A tyrosine, with its broad ring and hydrogen-bonding hydroxyl, is the most distinctive residue at this site on the DUF4406 domain-containing protein. It shares a mostly helical surface with leucines, arginines and acidic residues. All structures and outcomes here are computed, and none is measured.

The target sequence is: MIIYLSGPITGYPDGNRPAFAAAAARLSHDGHTVINPHDLFQEDERLLRWEDYMRVDLAALLTCDQVQLLPGWDASRGARLEKYVAEQLGMPVVEDTGAA

The starting design, an 89-residue minibinder, is: SEEERAEREERFEYAELLLDLIQDAIEELIEERGSESAIDAAVRLYEEAKDRVEKAEENGDDLESIDEVLRRVILSFAEVFRILEEANQ

Predicted complex (target, then binder):
């Protein structure tokens, strides 16, 4: 499957990259293709607005088979929107416990 | 109820954001020199989505009706992005 990772970034140390990377590694080990939002941007794009990030993230989400929610998603504005969008499109949404 | 009001406000926040994203995608389509027909189709999708959101807010639609409107806005967003991707080749 192609799985989109959704979770909190803003306000987390290092943008929560360790949690995203750990989830991506587990899913890749199980044979899935993983879309990690941190992989969608280059460093020279750091001047982008939150809306610019969301546009790219949502466009990538639309190409996926499933959304996987990382711990903390329910307090994240972006993750809640991604979950809502996936649900309205009938795309499966699965919560990740974050267990390594 | 207070819970229903909070959920309603969140729905309209999502609608405003999605409409802004569609608008940004249309601006990019123009910058990439998309065809006049592609730009016109994207603008019509935006205007239709915006009108549906405005009417839902004015009419005081219930959450089920608002979710249907947002589903159509999401589909409009998806179609505008498809148009943009084709223009970028």
């Amino acid at each position: 499957m192609i799985i989109y990772l959704s979770g909190p970034i803003t306000g987390y140390p290092d943008g929560n990259r360790p949690a995203f990377a750990a989830a991506a590694a587990r899913l890749s080990h199980d044979g899935h293709t993983v879309i990690n939002p941190h992989d969608l941007f280059q460093e020279d794009e750091r001047l982008l607005r939150w809306e610019d990030y969301m546009r790219v993230d949502l466009a990538a989400l639309l190409t996926c088979d499933q959304v996987q929610l990382l711990p903390g998603w329910d307090a994240s504005r972006g993750a809640r929107l991604e979950k809502y969008v996936a649900e309205q499109l009938g795309m499966p949404v699965v919560e990740d416990t974050g267990a390594a | 109820s207070e819970e229903e009001r909070a959920e309603r406000e969140e729905r309209f926040e999502y609608a405003e954001l999605l409409l802004d994203l569609i608008q940004d995608a249309i601006e990019e389509l123009i910058e990439e020199r998309g065809s006049e027909s592609a730009i016109d189709a994207a603008v019509r999708l935006y205007e239709e989505a915006k009108d549906r959101v405005e009417k839902a807010e004015e009419n005081g639609d219930d959450l089920e009706s608002i979710d249907e409107v947002l589903r159509r806005v999401i589909l409009s967003f998806a179609e505008v992005f498809r148009i943009l991707e084709e223009a970028n080749q």

The binder meets the target through helices 1 and 3. The tyrosine is the target's Y84, whose neighbors include R80, L81, V85 and Q88, while another stretch of the target presents R49, D52, R55 and L58. Substitutions are always in the binder, and each mutant is built on and compared with the baseline, the best design so far.

## Mutant 1: I74F

The binder's I74, on helix 3, rests against the target's V85, Q88 and L89. The I74F variant is predicted to be detrimental. The ring reaches target L58 and L62 but leaves Q88, suggesting that shape matters more here than added hydrophobic bulk.

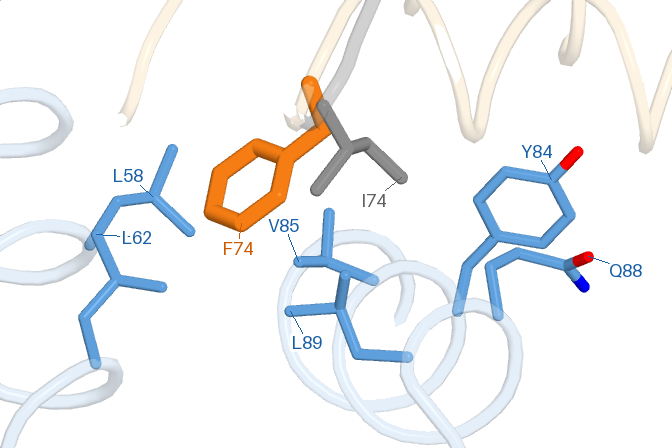
I74F is shown with target L58, L62, V85, Q88 and L89, the old side chain in gray, the new in orange and the target's residues in blue. Only one of the repeated predictions is pictured each time, with dashes for its possible hydrogen bonds; a bond that most other predictions lack is treated as absent in the text.

## Mutant 2: L70F

The binder's L70, on helix 3, lies against target Y84. The computed binding call for L70F is a loss. Phenylalanine keeps Y84 and adds V85 and Q88, while helix 1 gains contacts with target R77 and R80. These additions do not explain the result.

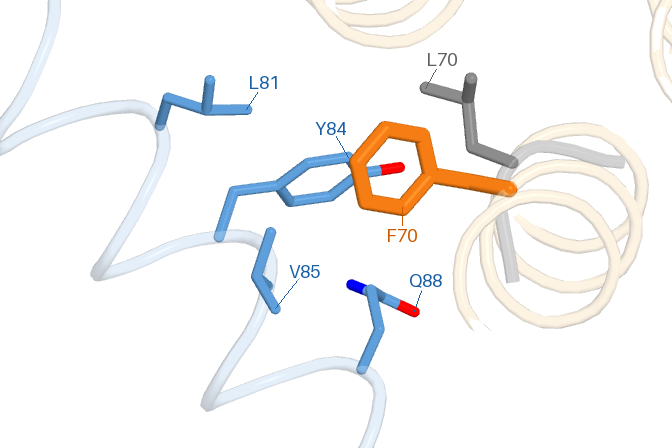
L70F is shown with target L81, Y84, V85 and Q88.

## Mutant 3: R71Y, I74F, F81W

On helix 3, the binder's R71 hydrogen-bonds to target Q88, I74 meets V85, Q88 and L89, and F81 touches A59. With all three substitutions, the modelled complex is much weaker. Binder Y71 only grazes Q88 and L89, F74 trades Q88 for L62, and W81 adds R55. Losing the hold on Q88 may contribute.

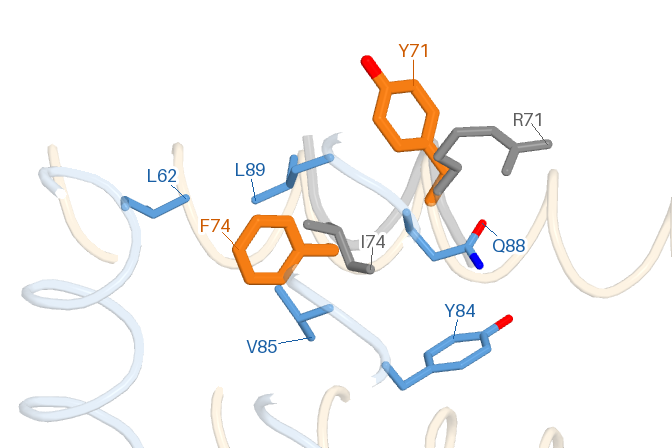
I74F and R71Y are shown with target L62, V85, Q88 and L89.

## Mutant 4: L21M, L70F, F81W

The binder's L21, on helix 1, contacts target E51, M54 and R55, while L70 meets Y84 and F81 meets A59. Relative to the baseline, this mutant weakens the predicted association. Methionine exchanges E51 and M54 for L58, phenylalanine stays on Y84, and tryptophan adds L62. L70F is unfavorable alone, so the other two cannot be judged.

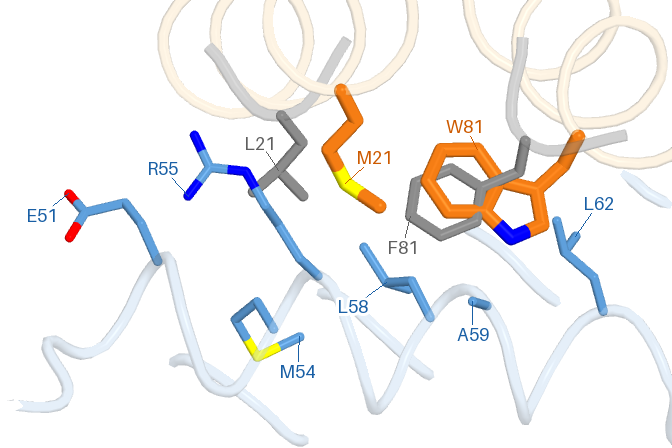
L21M and F81W are shown with target E51, M54, R55, L58, A59 and L62.

## Mutant 5: E28P

The binder's E28, on helix 1, forms a salt bridge with target R55. E28P comes out as detrimental in the prediction. Proline makes no lasting target contact. The missing charge pair is a likely cause, and proline may also disturb the helix.

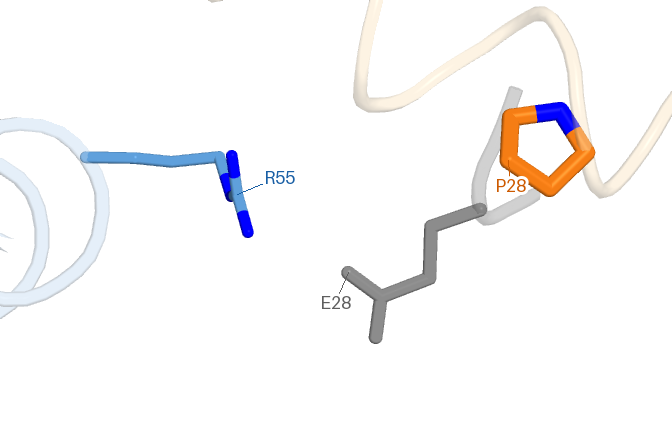
E28P is shown with target R55.

## Mutant 6: E28Q, L70A, L84F

The binder's E28 pairs with target R55, L70 contacts Y84, and the binder's own L84, on helix 3, just brushes R55. The predicted binding call is a loss. Glutamine hardly reaches R55, alanine still meets Y84, and phenylalanine finds no stable partner. Binder D24 now pairs with R55, apparently without making up the difference.

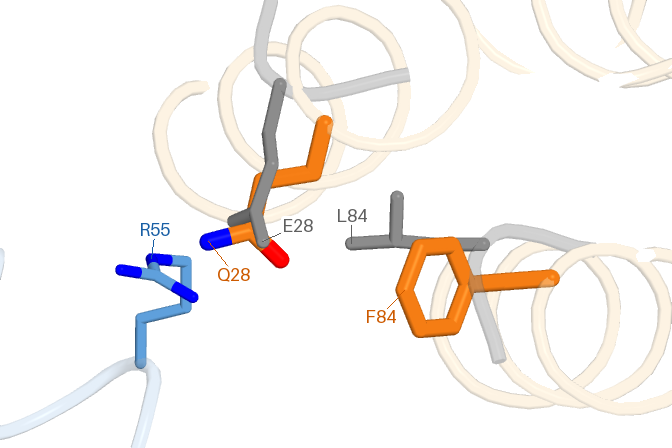
E28Q and L84F are shown with target R55.

## Mutant 7: E10L, D67G, L70Q

The binder's E10, on helix 1, makes a salt bridge with target R80. On helix 3, D67 hydrogen-bonds to target Y84 and L70 leans on it. When these substitutions are introduced, the complex is predicted to be far weaker. No reliable binding arrangement emerges, perhaps because two polar anchors disappear together.

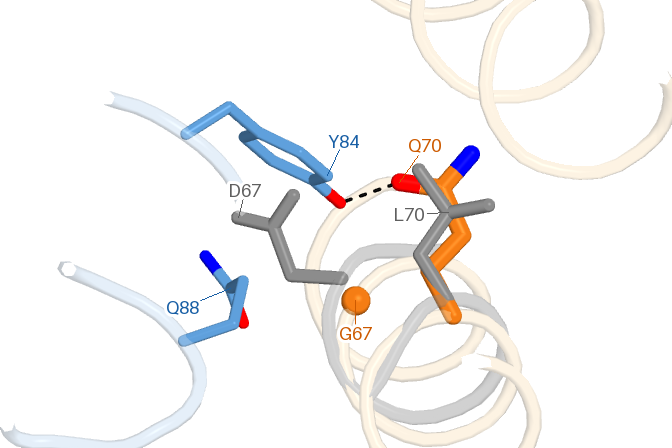
L70Q and D67G are shown with target Y84 and Q88.

## Mutant 8: F81H

The binder's F81, on helix 3, touches only target A59. Compared with the baseline, F81H strengthens the predicted association. Histidine keeps A59 and also lies against R55, hydrogen-bonding to it. A smaller ring able to accept a hydrogen bond probably suits this partly polar spot. This mutant becomes the baseline.

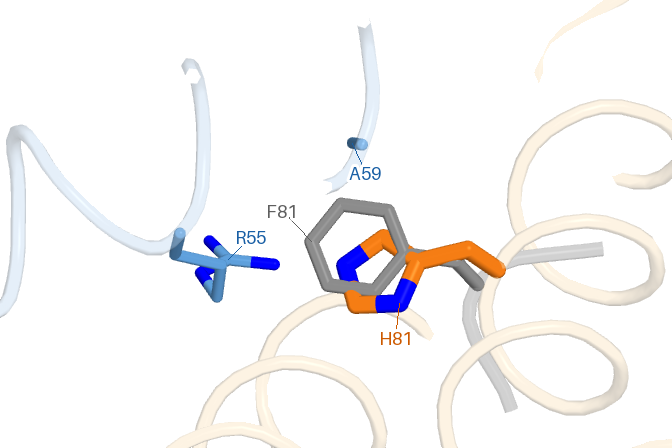
F81H is shown with target R55 and A59.

## Mutant 9: Y14W, E28Q, I74L

The binder's Y14, on helix 1, lies against target L81 and Y84, E28 pairs with R55, and I74 meets V85, Q88 and L89. The variant is predicted to be strongly detrimental. Tryptophan adds R80, glutamine reduces the salt bridge to a hydrogen bond, and leucine loses L89. Binder H81 also releases R55, so several losses may add up.

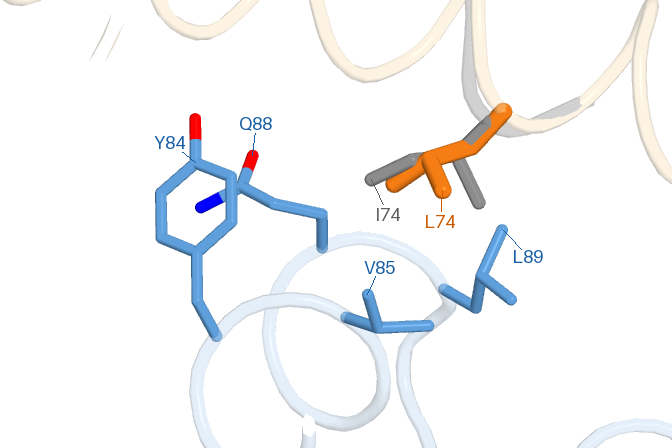
I74L is shown with target Y84, V85, Q88 and L89.

## Mutant 10: D24S, A25H, L70A

On helix 1, the binder's D24 pairs with target R49 but sits near the like-charged D52, and A25 skims R55. Binder L70 contacts target Y84. The computed binding call is a gain.

Serine hydrogen-bonds to D52 and R55 and touches E51, histidine hydrogen-bonds to R55, and alanine retains Y84. Binder H81 gives up R55. Relief of charge repulsion and the new hydrogen bonds are plausible reasons, though this mutant cannot separate them. All three substitutions enter the baseline.

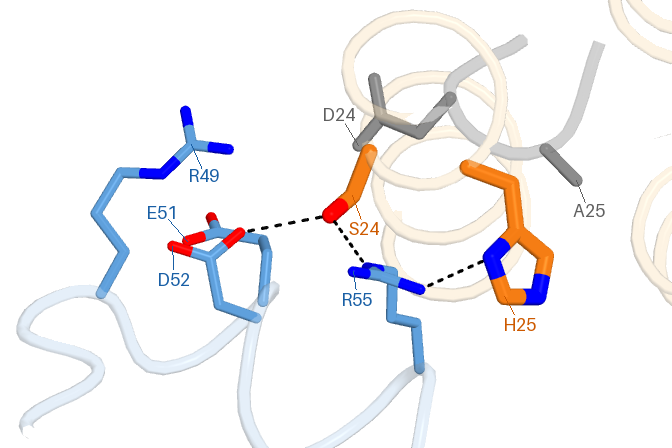
D24S and A25H are shown with target R49, E51, D52 and R55.

## Mutant 11: E28W

The binder's E28 still lies along target R55 and forms a salt bridge with it. With E28W, the modelled complex is weaker. Tryptophan touches R55 but cannot pair with its charge, and binder S24 loses some contact with that arginine. As with proline, removing the acid seems costly.

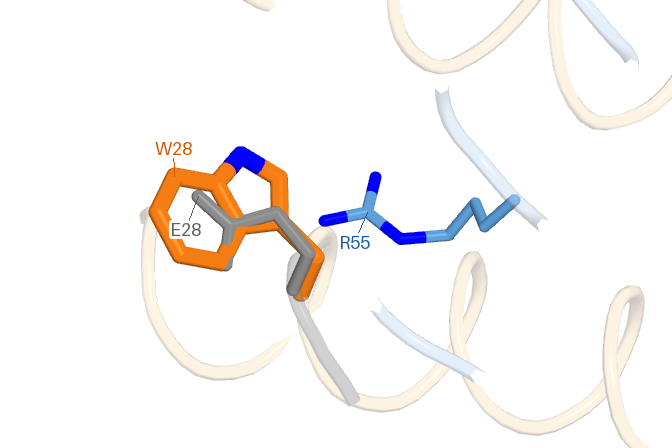
E28W is shown with target R55.

## Mutant 12: Y14S

The binder's Y14 now spans target R80, L81 and Y84. Relative to the baseline, Y14S leaves the predicted association about the same. Serine keeps only Y84, so the ring's other contacts seem to contribute little. The baseline retains tyrosine.

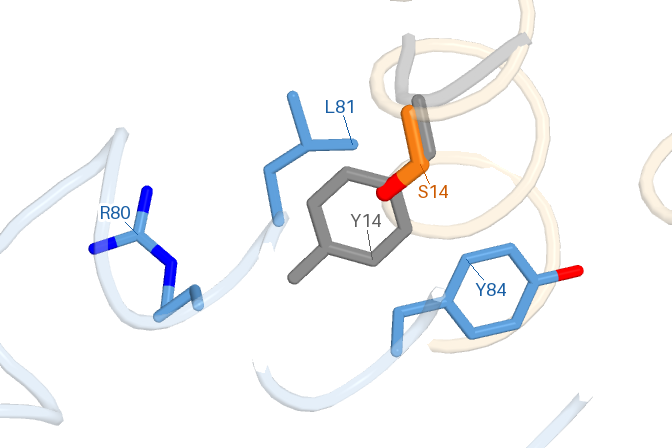
Y14S is shown with target R80, L81 and Y84.

## Mutant 13: L84Y

The binder's L84 makes only glancing contact with target R55. The prediction rates L84Y as detrimental. Tyrosine, like phenylalanine earlier, has no consistent target contact, and binder H25 loses its hydrogen bond to R55. The cost may therefore be indirect.

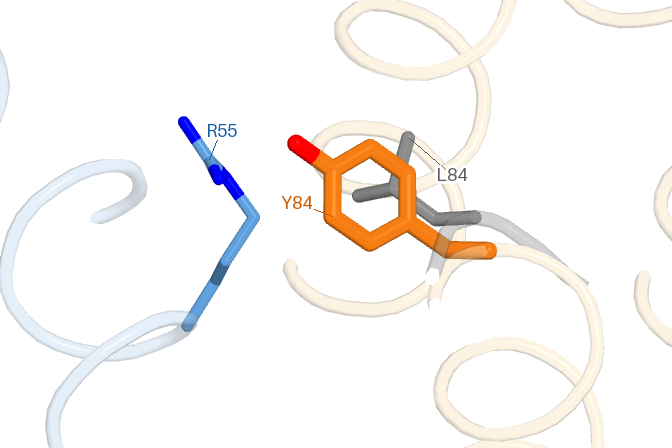
L84Y is shown with target R55.

## Mutant 14: S24D

The binder's S24 touches target E51 and hydrogen-bonds to D52 and R55. The predicted binding call for S24D is a loss. Aspartate restores the salt bridge with R49, but sits near D52 again and lacks serine's hydrogen bonds. This reversal isolates position 24, and suggests that a neutral hydroxyl is worth more here than the charge pair.

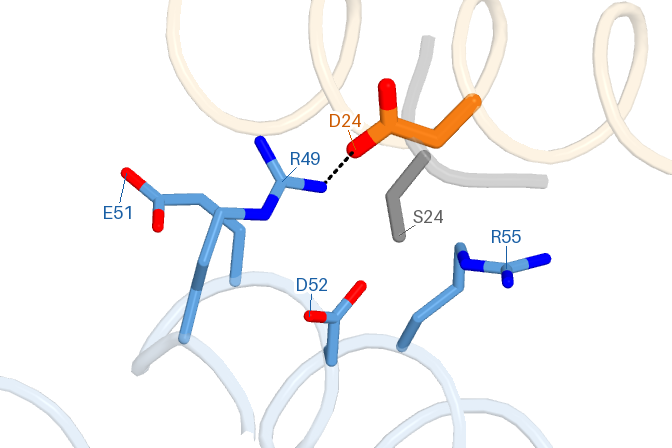
S24D is shown with target R49, E51, D52 and R55.

## Mutant 15: L18Q, E28Y, D67S

The binder's L18, on helix 1, contacts target L81 and V85, E28 pairs with R55, and D67 hydrogen-bonds to Y84 and touches Q88. With these substitutions, the computed complex is much weaker. The binder cannot be placed with confidence, possibly because hydrophobic and polar contacts are disturbed at once.

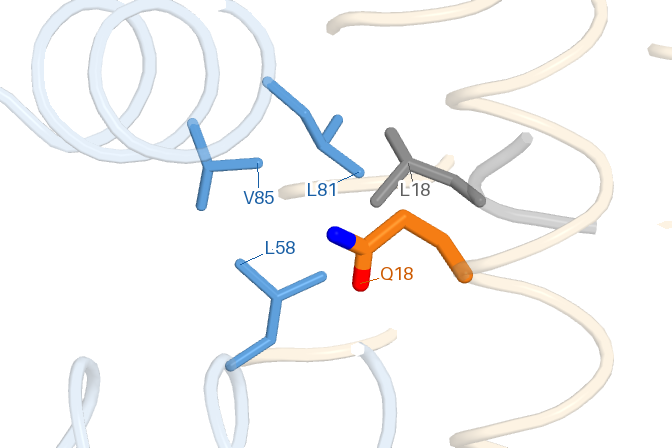
L18Q is shown with target L58, L81 and V85.

## Mutant 16: Y14S, H25F, I74V

The binder's Y14 covers target R80, L81 and Y84, H25 hydrogen-bonds to R55, and I74 meets V85, Q88 and L89. Against the baseline, this mutant weakens the predicted association. Serine only grazes L81, phenylalanine leaves R55 and skims A59, and valine keeps isoleucine's partners while adding Y84. Since Y14S alone is neutral, the lost hydrogen bond is a reasonable but unproven suspect.

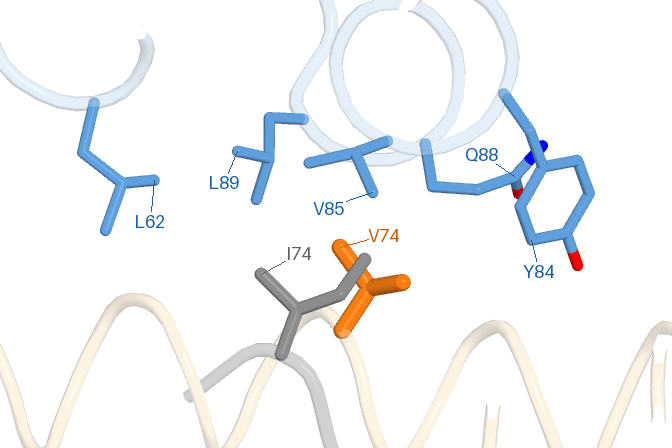
I74V is shown with target Y84, V85, Q88 and L89.

## Mutant 17: E10S, Y14R, L21E

The binder's E10 pairs with target R80, Y14 covers R80, L81 and Y84, and L21 nestles among E51, M54, R55 and L58. The variant is predicted to be severely detrimental. The modelling yields no trustworthy placement. An arginine near R80 and an acid among E51 and nonpolar residues could both be unfavorable, as could the missing salt bridge.

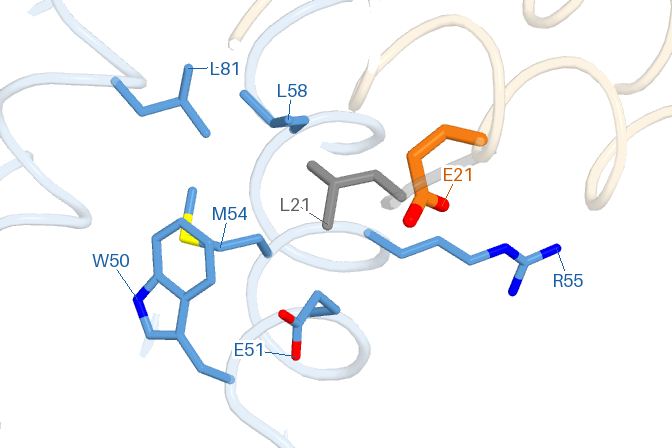
L21E is shown with target E51, M54, R55 and L58.

## Mutant 18: E10Y, R11L, D67F

The binder's E10 pairs with target R80, R11 on helix 1 lies against Y84, and D67 hydrogen-bonds to Y84. The computed binding call is a large loss. Leucine keeps Y84, but tyrosine scarcely reaches R80 and phenylalanine only brushes Q88. Binder S24 also loses its hydrogen bond to D52. The rings probably fail to replace the acids' polar interactions.

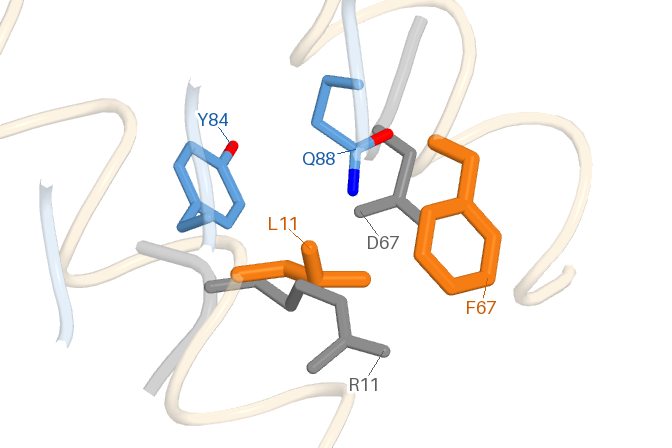
D67F and R11L are shown with target Y84 and Q88.

## What the target wants

The best design is mutant 10, which carries D24S, A25H, L70A and F81H and is predicted to bind far better than the start.

Its sequence is: SEEERAEREERFEYAELLLDLIQSHIEELIEERGSESAIDAAVRLYEEAKDRVEKAEENGDDLESIDEVARRVILSFAEVHRILEEANQ

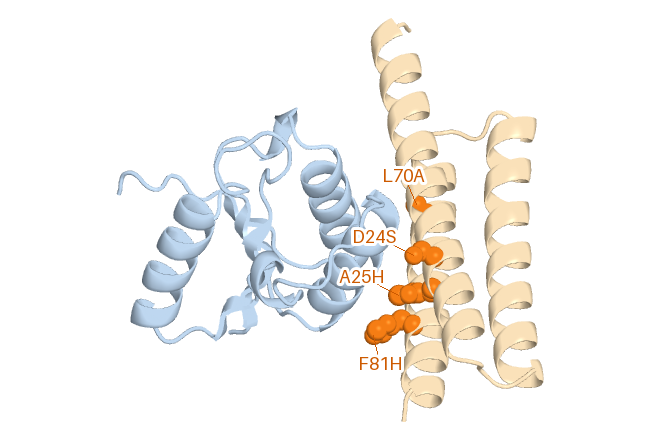
The whole final complex is shown with the target in pale blue, the binder in pale orange and the side chains that differ from the start as orange spheres.

Around target R55, the predictions favor polar partners: an acid at binder position 28 and a small, neutral hydrogen-bonding residue at 24, beside target D52. Histidine at 25 also bonds to R55, though it is never tested alone. Histidine is preferred to phenylalanine at 81, but its own bond to R55 is absent from the final model.

The hydrophobic contact comes mainly from binder L17, L18, L21, I74 and F77, with isoleucine favored over phenylalanine at 74. Near target Y84, the best design has alanine at 70 and tolerates serine at 14. The predictions also support keeping binder E10 for target R80, D67 for Y84 and R71 for Q88, although that evidence comes only from combined substitutions.

The changes to avoid, on these predictions, are added aromatic bulk at binder positions 70, 74 and 84, an acid at 24, and removal of the acid at 28.